Target, a histidine kinase from Helcococcus (the chain may be only one domain of it): MGILFNKNEEVRTAVKNNFSTDKDYLIVSKYNSTSKSLLKMLISNLWGIYSSSRTFILYFNVDGIYIKEISTSMKSKFNYHSWSDIKNFKSDDKGNKAIISFNYLQKEHSYEVPFDNTKYLKDNKKRYYELNEKDFYM
Starting design, a minibinder of 85 residues: NEEYEEERREILEEYLEQMKKLTALYIAIVALIFALAAALSAAGPPGAEEIANELLSEVYEMYQEFSDDLRDDFEEQLENLDRRN

Folding the sequences together gives this model.
Amino acid sequence: MGILFNKNEEVRTAVKNNFSTDKDYLIVSKYNSTSKSLLKMLISNLWGIYSSSRTFILYFNVDGIYIKEISTSMKSKFNYHSWSDIKNFKSDDKGNKAIISFNYLQKEHSYEVPFDNTKYLKDNKKRYYELNEKDFYM
Amino acid sequence: NEEYEEERREILEEYLEQMKKLTALYIAIVALIFALAAALSAAGPPGAEEIANELLSEVYEMYQEFSDDLRDDFEEQLENLDRRN
């Protein structure tokens, strides 16, 4: 029954069954105040700043992807992710950045590649296009 | 061996450091929400408590999502280490 179900038709049927009419009803949603919406946007931005502060190195070769988080220190090792264990690899060029995503053993990985030419990100855009031309060694 | 134990300790230390940063941010946001709720209650507009409770719930859910992500990464690093040894 759920797959043949239509929400508008379900509401109409419910009104008709309870009141013997399909008129004089409204389908509504809650209204969000402007101040409530502004606070939600501010909090979402703070979480977004935290999320973007997690920094990783992705290294690509014929064997797979080596990933190292450098957010807190440079002490961690690169974690190897074999191409045979990677599914749904995608690279999406947004113009001012790219999004790289894939599933590793059913765990989702999603990364933003900034194309900003700041000092430590220099040549990131160039390396991205060079890797993309090689299909990331897949 | 000694190298394995050192690397295992470094993975744990990184996880704990990142959890501290995430938790500190969570506490700061919660404190901000309480401060705003107190200011709004003093100013008199109705509904300040309900708005604050909704925001606290959303912040906690996001905190749990980021916490789960950190734990998953920590577990993946340990699995990688074990495969090397």
């Amino acid at each position: 029954m759920g797959i043949l179900f239509n929400k508008n038709e379900e509401v109409r049927t419910a009104v008709k069954n309870n009141f013997s009419t399909d008129k004089d009803y409204l389908i509504v949603s809650k209204y969000n105040s402007t101040s409530k919406s502004l606070l939600k946007m501010l909090i979402s931005n703070l979480w977004g700043i935290y999320s973007s502060s997690r920094t990783f190195i992705l290294y690509f070769n014929v064997d797979g992807i080596y990933i190292k988080e450098i957010s807190t220190s440079m002490k961690s090792k690169f974690n190897y992710h074999s191409w045979s264990d990677i599914k749904n690899f995608k690279s999406d060029d947004k113009g001012n950045k790219a999004i790289i995503s894939f599933n590793y053993l059913q765990k989702e990985h999603s990364y933003e590649v900034p194309f900003d030419n700041t000092k430590y990100l220099k040549d990131n855009k160039k390396r991205y296009y060079e890797l993309n031309e090689k299909d990331f060694y897949m | 061996n000694e190298e394995y134990e050192e690397e295992r300790r470094e993975i744990l230390e990184e996880y704990l450091e990142q959890m501290k940063k995430l938790t500190a941010l969570y506490i700061a946001i919660v404190a901000l929400i309480f401060a705003l709720a107190a200011a709004l209650s003093a100013a008199g507009p109705p509904g300040a408590e309900e708005i604050a409770n909704e925001l606290l719930s959303e912040v906690y859910e996001m905190y749990q999502e980021f916490s789960d992500d950190l734990r998953d990464d920590f577990e993946e690093q340990l699995e990688n280490l074990d495969r090397r040894n």

The binder lays two helices against the target. At the heart of the site, target helices present a greasy, aromatic surface: L39, I43, L46, W47 and Y50. Binder residues L22, L25, Y26 and I29 on helix 1, and V59, M62, Y63 and F66 on helix 2, cover it. Around this core the target turns polar and mostly basic, with K30, K40, R54, K77 and K107, though E69 adds an acidic spot. Binder acids answer many of those bases: E54 and E58 pair with K40, D69 with R54, D73 with R54 and K107, and E76 with K107.

Every structure and every outcome here is computed; nothing has been measured. Each trial makes its substitutions on the parent, the best design so far, and a design that comes out ahead in the prediction becomes the next parent.

## Trial 1: I29V + D69N

I29, on helix 1, packs against target L46 and W47. D69, on helix 2, forms a salt bridge with target R54. The pair comes out level with the parent in the prediction, so the parent stays. V29 only grazes L46, while N69 keeps a hydrogen bond to R54 without the charge. That surviving polar contact may soften the loss.

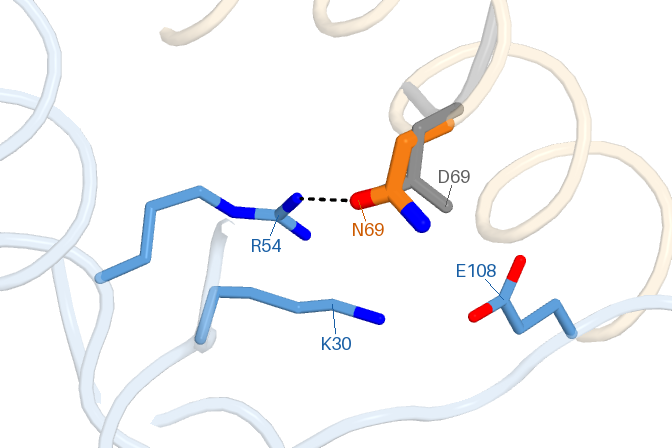
Close-up of D69N, with the old side chain in gray, the new one in orange and target residues K30, R54 and E108 in blue. Dashes in these pictures mark polar contacts in a single prediction; only those that persist from model to model count as bonds in the text.

## Trial 2: E7D + K21R

Both positions are on helix 1. E7 rests on target K77, and K21 just brushes target T72. In the prediction this design is again level, and the parent is unchanged. D7 now forms a salt bridge with K77, and R21 reaches a hydrogen bond to S53 while packing on T72. The contacts look richer, yet they don't explain why nothing is gained.

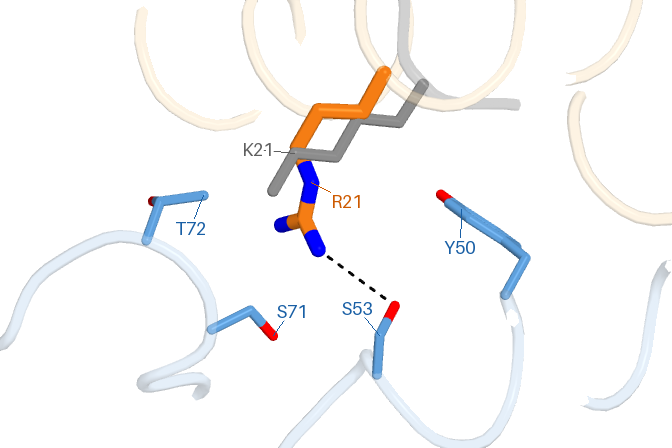
Close-up of K21R, with target residues Y50, S53, S71 and T72.

## Trial 3: Q18K + F66H

Q18, on helix 1, hydrogen-bonds to target E69 and packs on T72. F66, on helix 2, packs against target W47, Y50 and S51. The prediction separates this design from the parent by nothing meaningful, and the parent stays. K18 forms a salt bridge with E69 but also sits near the like charge of R54, which may cancel the benefit. H66 keeps W47 and Y50 and lets go of S51.

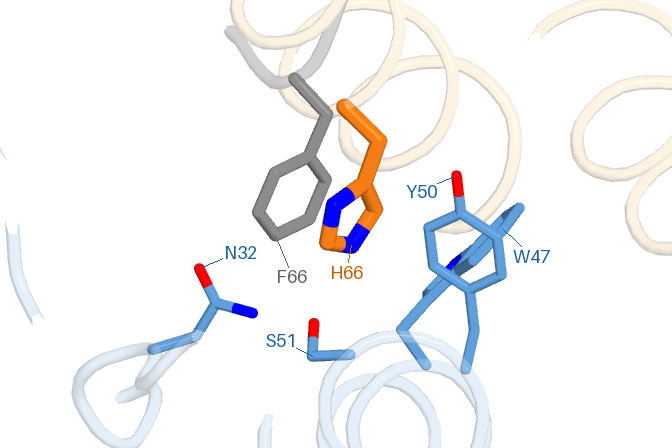
Close-up of F66H, with target residues N32, W47, Y50 and S51.

## Trial 4: I33R + L36F

Further along helix 1, I33 packs on target I43, whereas L36 has no lasting contact with the target. The outcome is level once more, and the parent is kept. Neither R33 nor F36 holds a steady target contact. The single contact from I33 therefore seems dispensable in the model, perhaps because its neighbors carry most of the greasy surface.

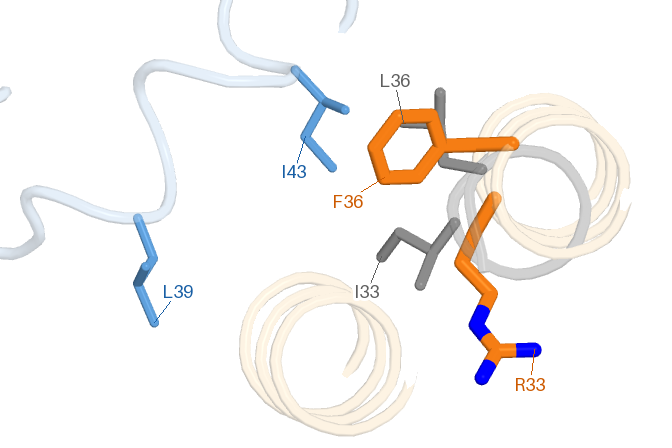
Close-up of I33R and L36F, with target residues L39 and I43.

## Trial 5: K21H + E76K

K21 only brushes target T72. E76, on helix 2, does far more: it hydrogen-bonds to target H81, packs on Y104 and forms a salt bridge with K107. This design comes out behind in the prediction, and the parent stays. The model places neither new side chain with confidence. A likely contributor is the reversed charge at 76, which sets a lysine where an acid had faced K107.

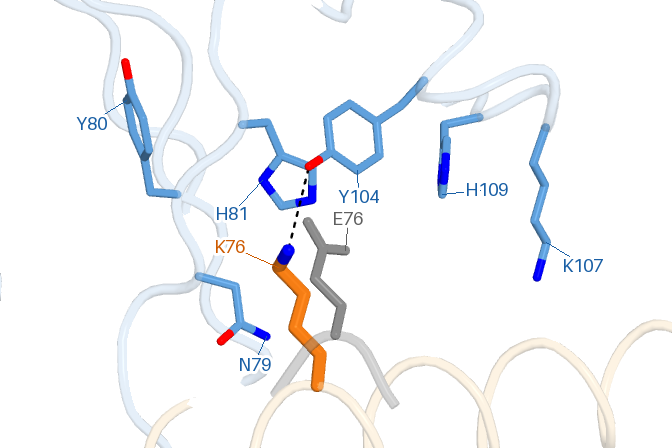
Close-up of E76K, with target residues N79, Y80, H81, Y104, K107 and H109.

## Trial 6: E3Q + F66H

E3, near the start of helix 1, has no steady contact with the target. F66 packs on target W47, Y50 and S51, as before. The prediction puts the design level with the parent, which is retained. Q3 is as idle as E3 was, and H66 again holds W47 and Y50 without S51. Histidine is also aromatic, which may be why it can stand in here.

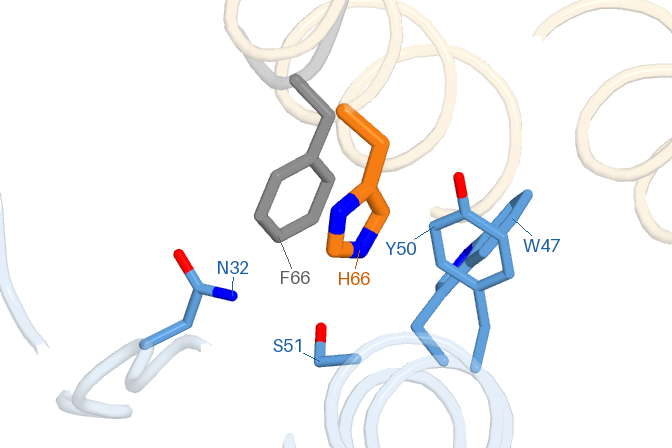
Close-up of F66H, with target residues N32, W47, Y50 and S51.

## Trial 7: L25F + M62Q

L25, on helix 1, packs on target W47 and Y50, and M62, across on helix 2, packs on W47. Together the two substitutions come out ahead in the prediction, and this design becomes the parent. F25 spreads over L46, W47, I49 and Y50, while Q62 touches I43 as well as W47. The larger aromatic ring probably helps by covering more greasy surface, though the pair was not separated.

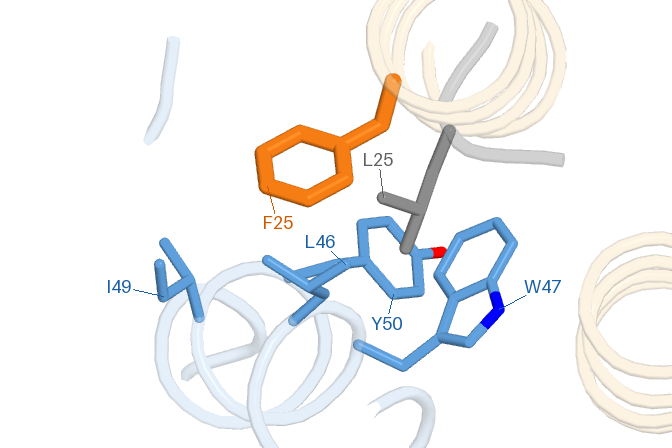
Close-up of L25F, with target residues L46, W47, I49 and Y50.

## Trial 8: K21R + Q77S

In the new parent, K21 grazes target S71, and Q77, on helix 2, packs on target N79. The prediction favors this design, which comes out ahead and is carried forward. R21 gains a hydrogen bond to S53 and packs on T72; S77 trades packing for a hydrogen bond to N79. These added polar contacts may account for the gain, but neither substitution can claim it alone.

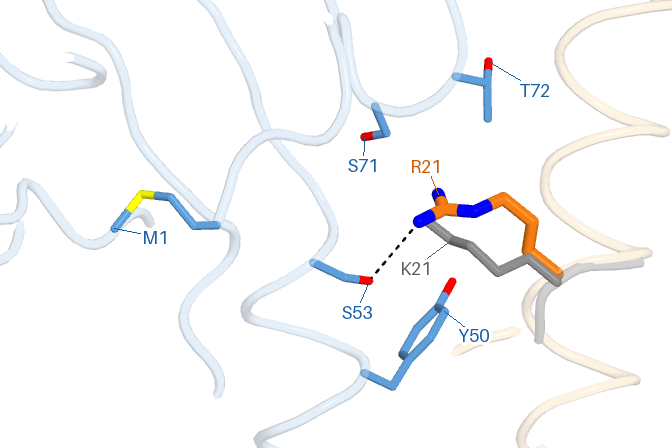
Close-up of K21R, with target residues M1, Y50, S53, S71 and T72.

## Trial 9: Y26F + L55I

Y26, on helix 1, packs on target W47, and L55, on helix 2, on target L39 and I43. The design comes out behind in the prediction, leaving the parent in place. F26 touches I43 instead of W47, and I55 keeps only L39. E58 and E61 pick up polar contacts with S37 and K40, but L22 loses Y50 and F25 loses I49. Thinner packing around the core is the probable cost.

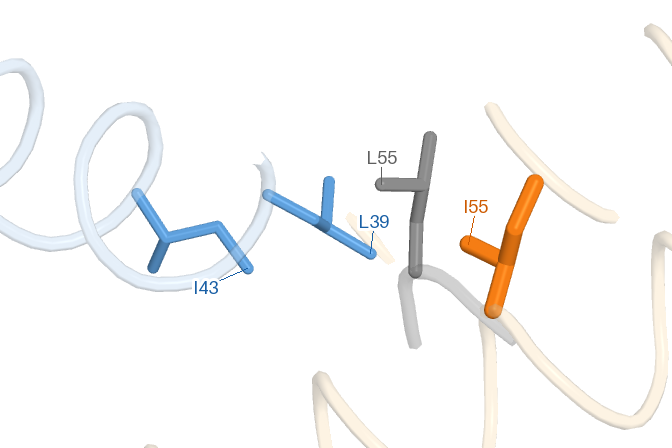
Close-up of L55I, with target residues L39 and I43.

## Trial 10: F25L + N80Y

F25 covers target L46, W47, I49 and Y50. N80, late in helix 2, packs on target N79 and Y80 and hydrogen-bonds to the backbone of Y80. The result is far behind the parent in the prediction, and the parent stands. L25 retreats to W47 and Y50, and Y80 of the binder packs on the same two residues but makes no hydrogen bond. Lost aromatic coverage and a lost polar contact plausibly add up, in unknown shares.

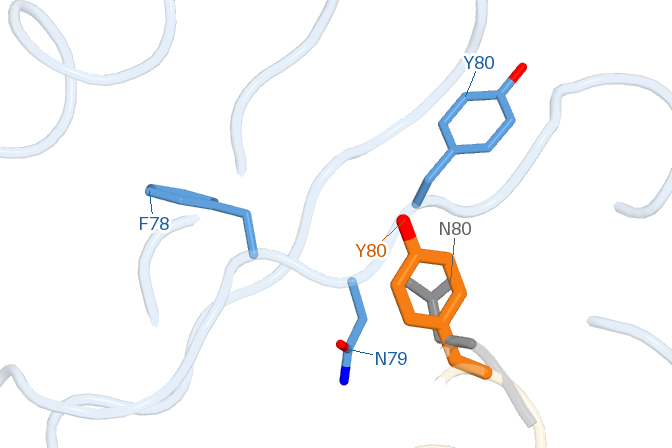
Close-up of N80Y, with target residues F78, N79 and Y80.

## Trial 11: E14D + Q18L

E14 hydrogen-bonds to target T72 but lies close to the like charge of target E69. One turn on, Q18 hydrogen-bonds to E69. The prediction places this design ahead, and it becomes the parent. D14 keeps T72 and is no longer crowded against E69, while L18 packs on both E69 and T72. Relief of the acid-acid repulsion is one possible reason; the pair leaves the shares open.

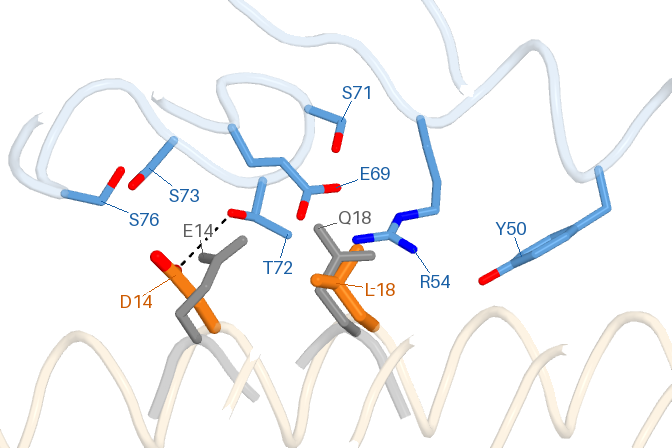
Close-up of Q18L and E14D, with target residues Y50, R54, E69, S71, T72, S73 and S76.

## Trial 12: E7A + L22R

E7 packs on target K77 and forms a salt bridge with it. L22 sits in the core, against target W47 and Y50. This pair falls far behind in the prediction, and the parent is kept. The model can't settle either A7 or R22 on the target. A charged side chain is a poor match for the greasy, aromatic surface L22 covered, which probably matters, although the lost salt bridge may too.

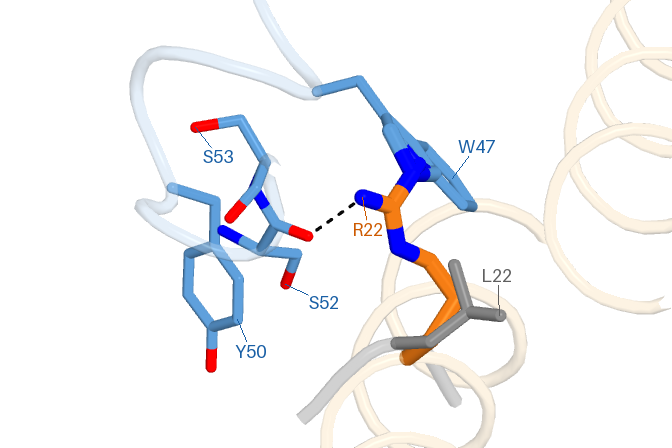
Close-up of L22R, with target residues W47, Y50, S52 and S53.

## Trial 13: E54I + V59A

Both positions are on helix 2. By now E54 merely skims target L39, while V59 packs on target I43 and W47. The design comes out ahead in the prediction and is the new parent. I54 packs on L39 and K40; A59 touches I43 and W47 only lightly. E58 also forms a salt bridge with K36. The greasy side chain at 54 suits L39 and may outweigh what alanine gives up.

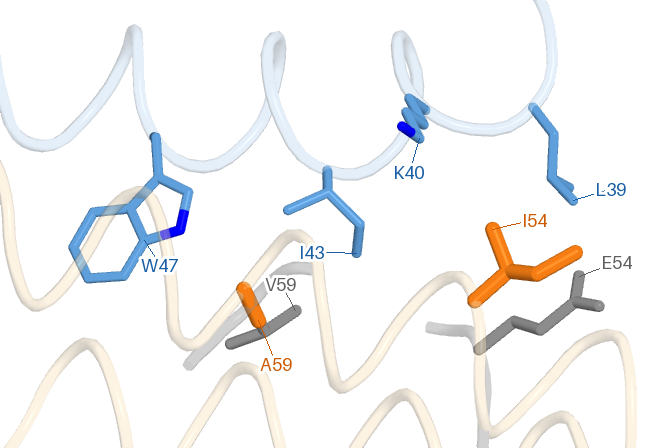
Close-up of V59A and E54I, with target residues L39, K40, I43 and W47.

## Trial 14: E3W + R83L

E3 still has no steady partner on the target, and R83, near the end of helix 2, hydrogen-bonds to target Y104. The prediction calls it level, and the parent remains. W3 finds no lasting contact, and L83 has none either. The hydrogen bond to Y104 thus seems to contribute little in the model.

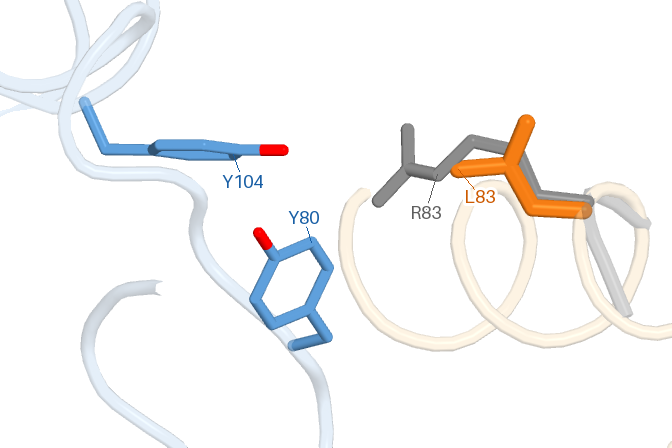
Close-up of R83L, with target residues Y80 and Y104.

## Trial 15: L22A + Q62F

L22 packs on target W47 and Y50. Q62 hydrogen-bonds to target S44 and packs on S44 and W47. The design comes out behind in the prediction, so the parent holds. A22 reaches only W47, and F62 adds I43 but gives up the hydrogen bond. F25 also loses I49. The small alanine probably leaves part of the aromatic surface uncovered, though F62 may share the blame.

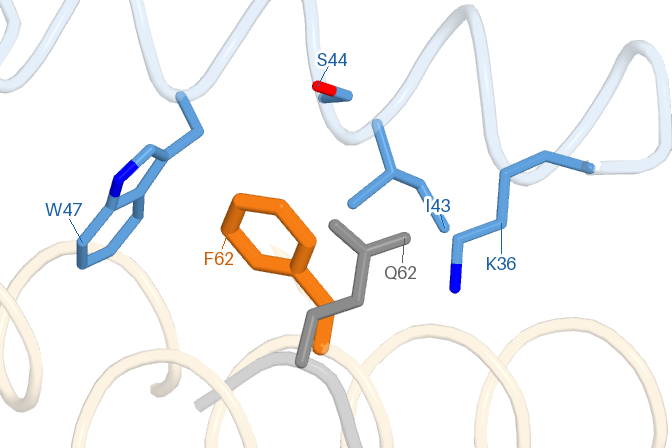
Close-up of Q62F, with target residues K36, I43, S44 and W47.

## Trial 16: Q62M + F66Y

Q62 has the same contacts as before, and F66 packs on target N32, W47, Y50 and S51. Here too the design is behind the parent in the prediction and is set aside. M62 packs on I43, S44 and W47 without a hydrogen bond, while Y66 gains one to N32 and loses S51. E58 drops its salt bridge with K36. Methionine can't replace the polar contact with S44, a possible reason.

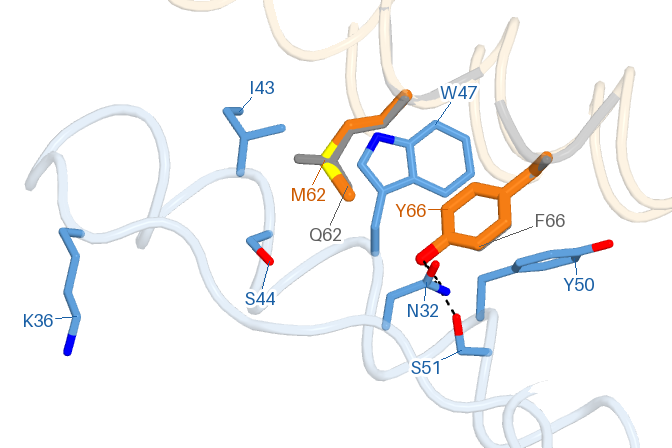
Close-up of F66Y and Q62M, with target residues N32, K36, I43, S44, W47, Y50 and S51.

## Trial 17: F66H

This substitution stands alone. F66 packs on target N32, W47, Y50 and S51. The design comes out ahead in the prediction and becomes the parent. H66 keeps W47 and Y50 but loses N32 and S51, and E58 loses K36. Fewer contacts don't explain a gain. The same substitution was level in two earlier pairs on an earlier parent, so its effect may depend on its surroundings.

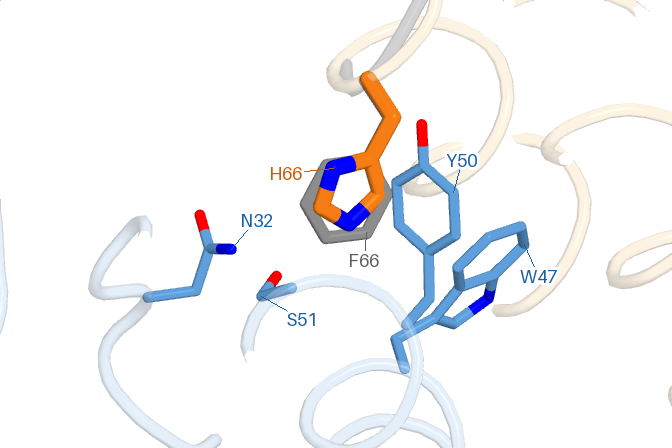
Close-up of F66H, with target residues N32, W47, Y50 and S51.

## The final design

The design from trial 17 is the overall best, far ahead of the starting design in the prediction, with a confidently modelled interface: NEEYEEERREILEDYLELMKRLTAFYIAIVALIFALAAALSAAGPPGAEEIANILLSEAYEQYQEHSDDLRDDFEESLENLDRRN

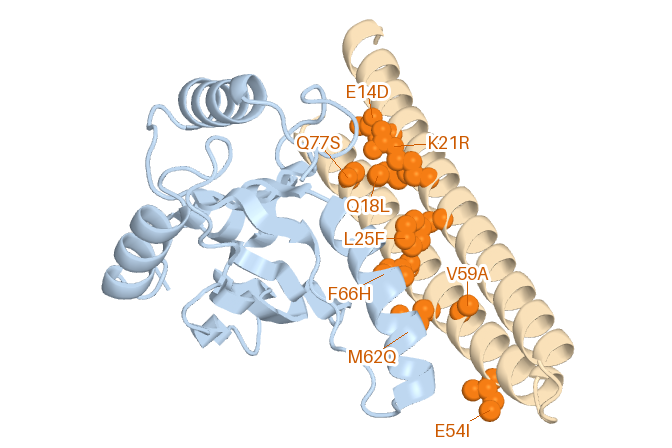
The whole final complex, with the target in pale blue, the binder in pale orange, and the side chains that differ from the start as orange spheres.

## What this target wants from a binder

The predictions favor a greasy, partly aromatic core over target W47 and Y50. Position 22 wants a sizeable hydrophobic side chain: arginine and alanine both came out behind there, each alongside another substitution. Position 25 favors phenylalanine, which was ahead when it arrived and far behind when it was removed, again in pairs. Keeping Y26 and L55 looks prudent, but they were tested only together. At 66 an aromatic residue is a sensible choice, with histidine the best supported and tyrosine doubtful.

Next to that core, glutamine at 62 can both pack on W47 and hydrogen-bond to S44; the designs with phenylalanine or methionine in its place fell behind, though never as single changes. Isoleucine at 54 suits L39, and leucine at 18 packs well beside E69 and T72, each favored as part of a pair.

At the rim, charge should complement the target. Acids suit the basic patch of K30, R54 and K107, and a lysine at 76 is best avoided, with the caution that it was tried beside another change. Not every acid is critical, since asparagine at 69 was part of a level result. Arginine at 21 looks useful near S71 and T72, while an acid at 14 should stay clear of E69. Positions 3, 33, 36 and 83 tolerated change in the prediction, so effort is better spent on the core.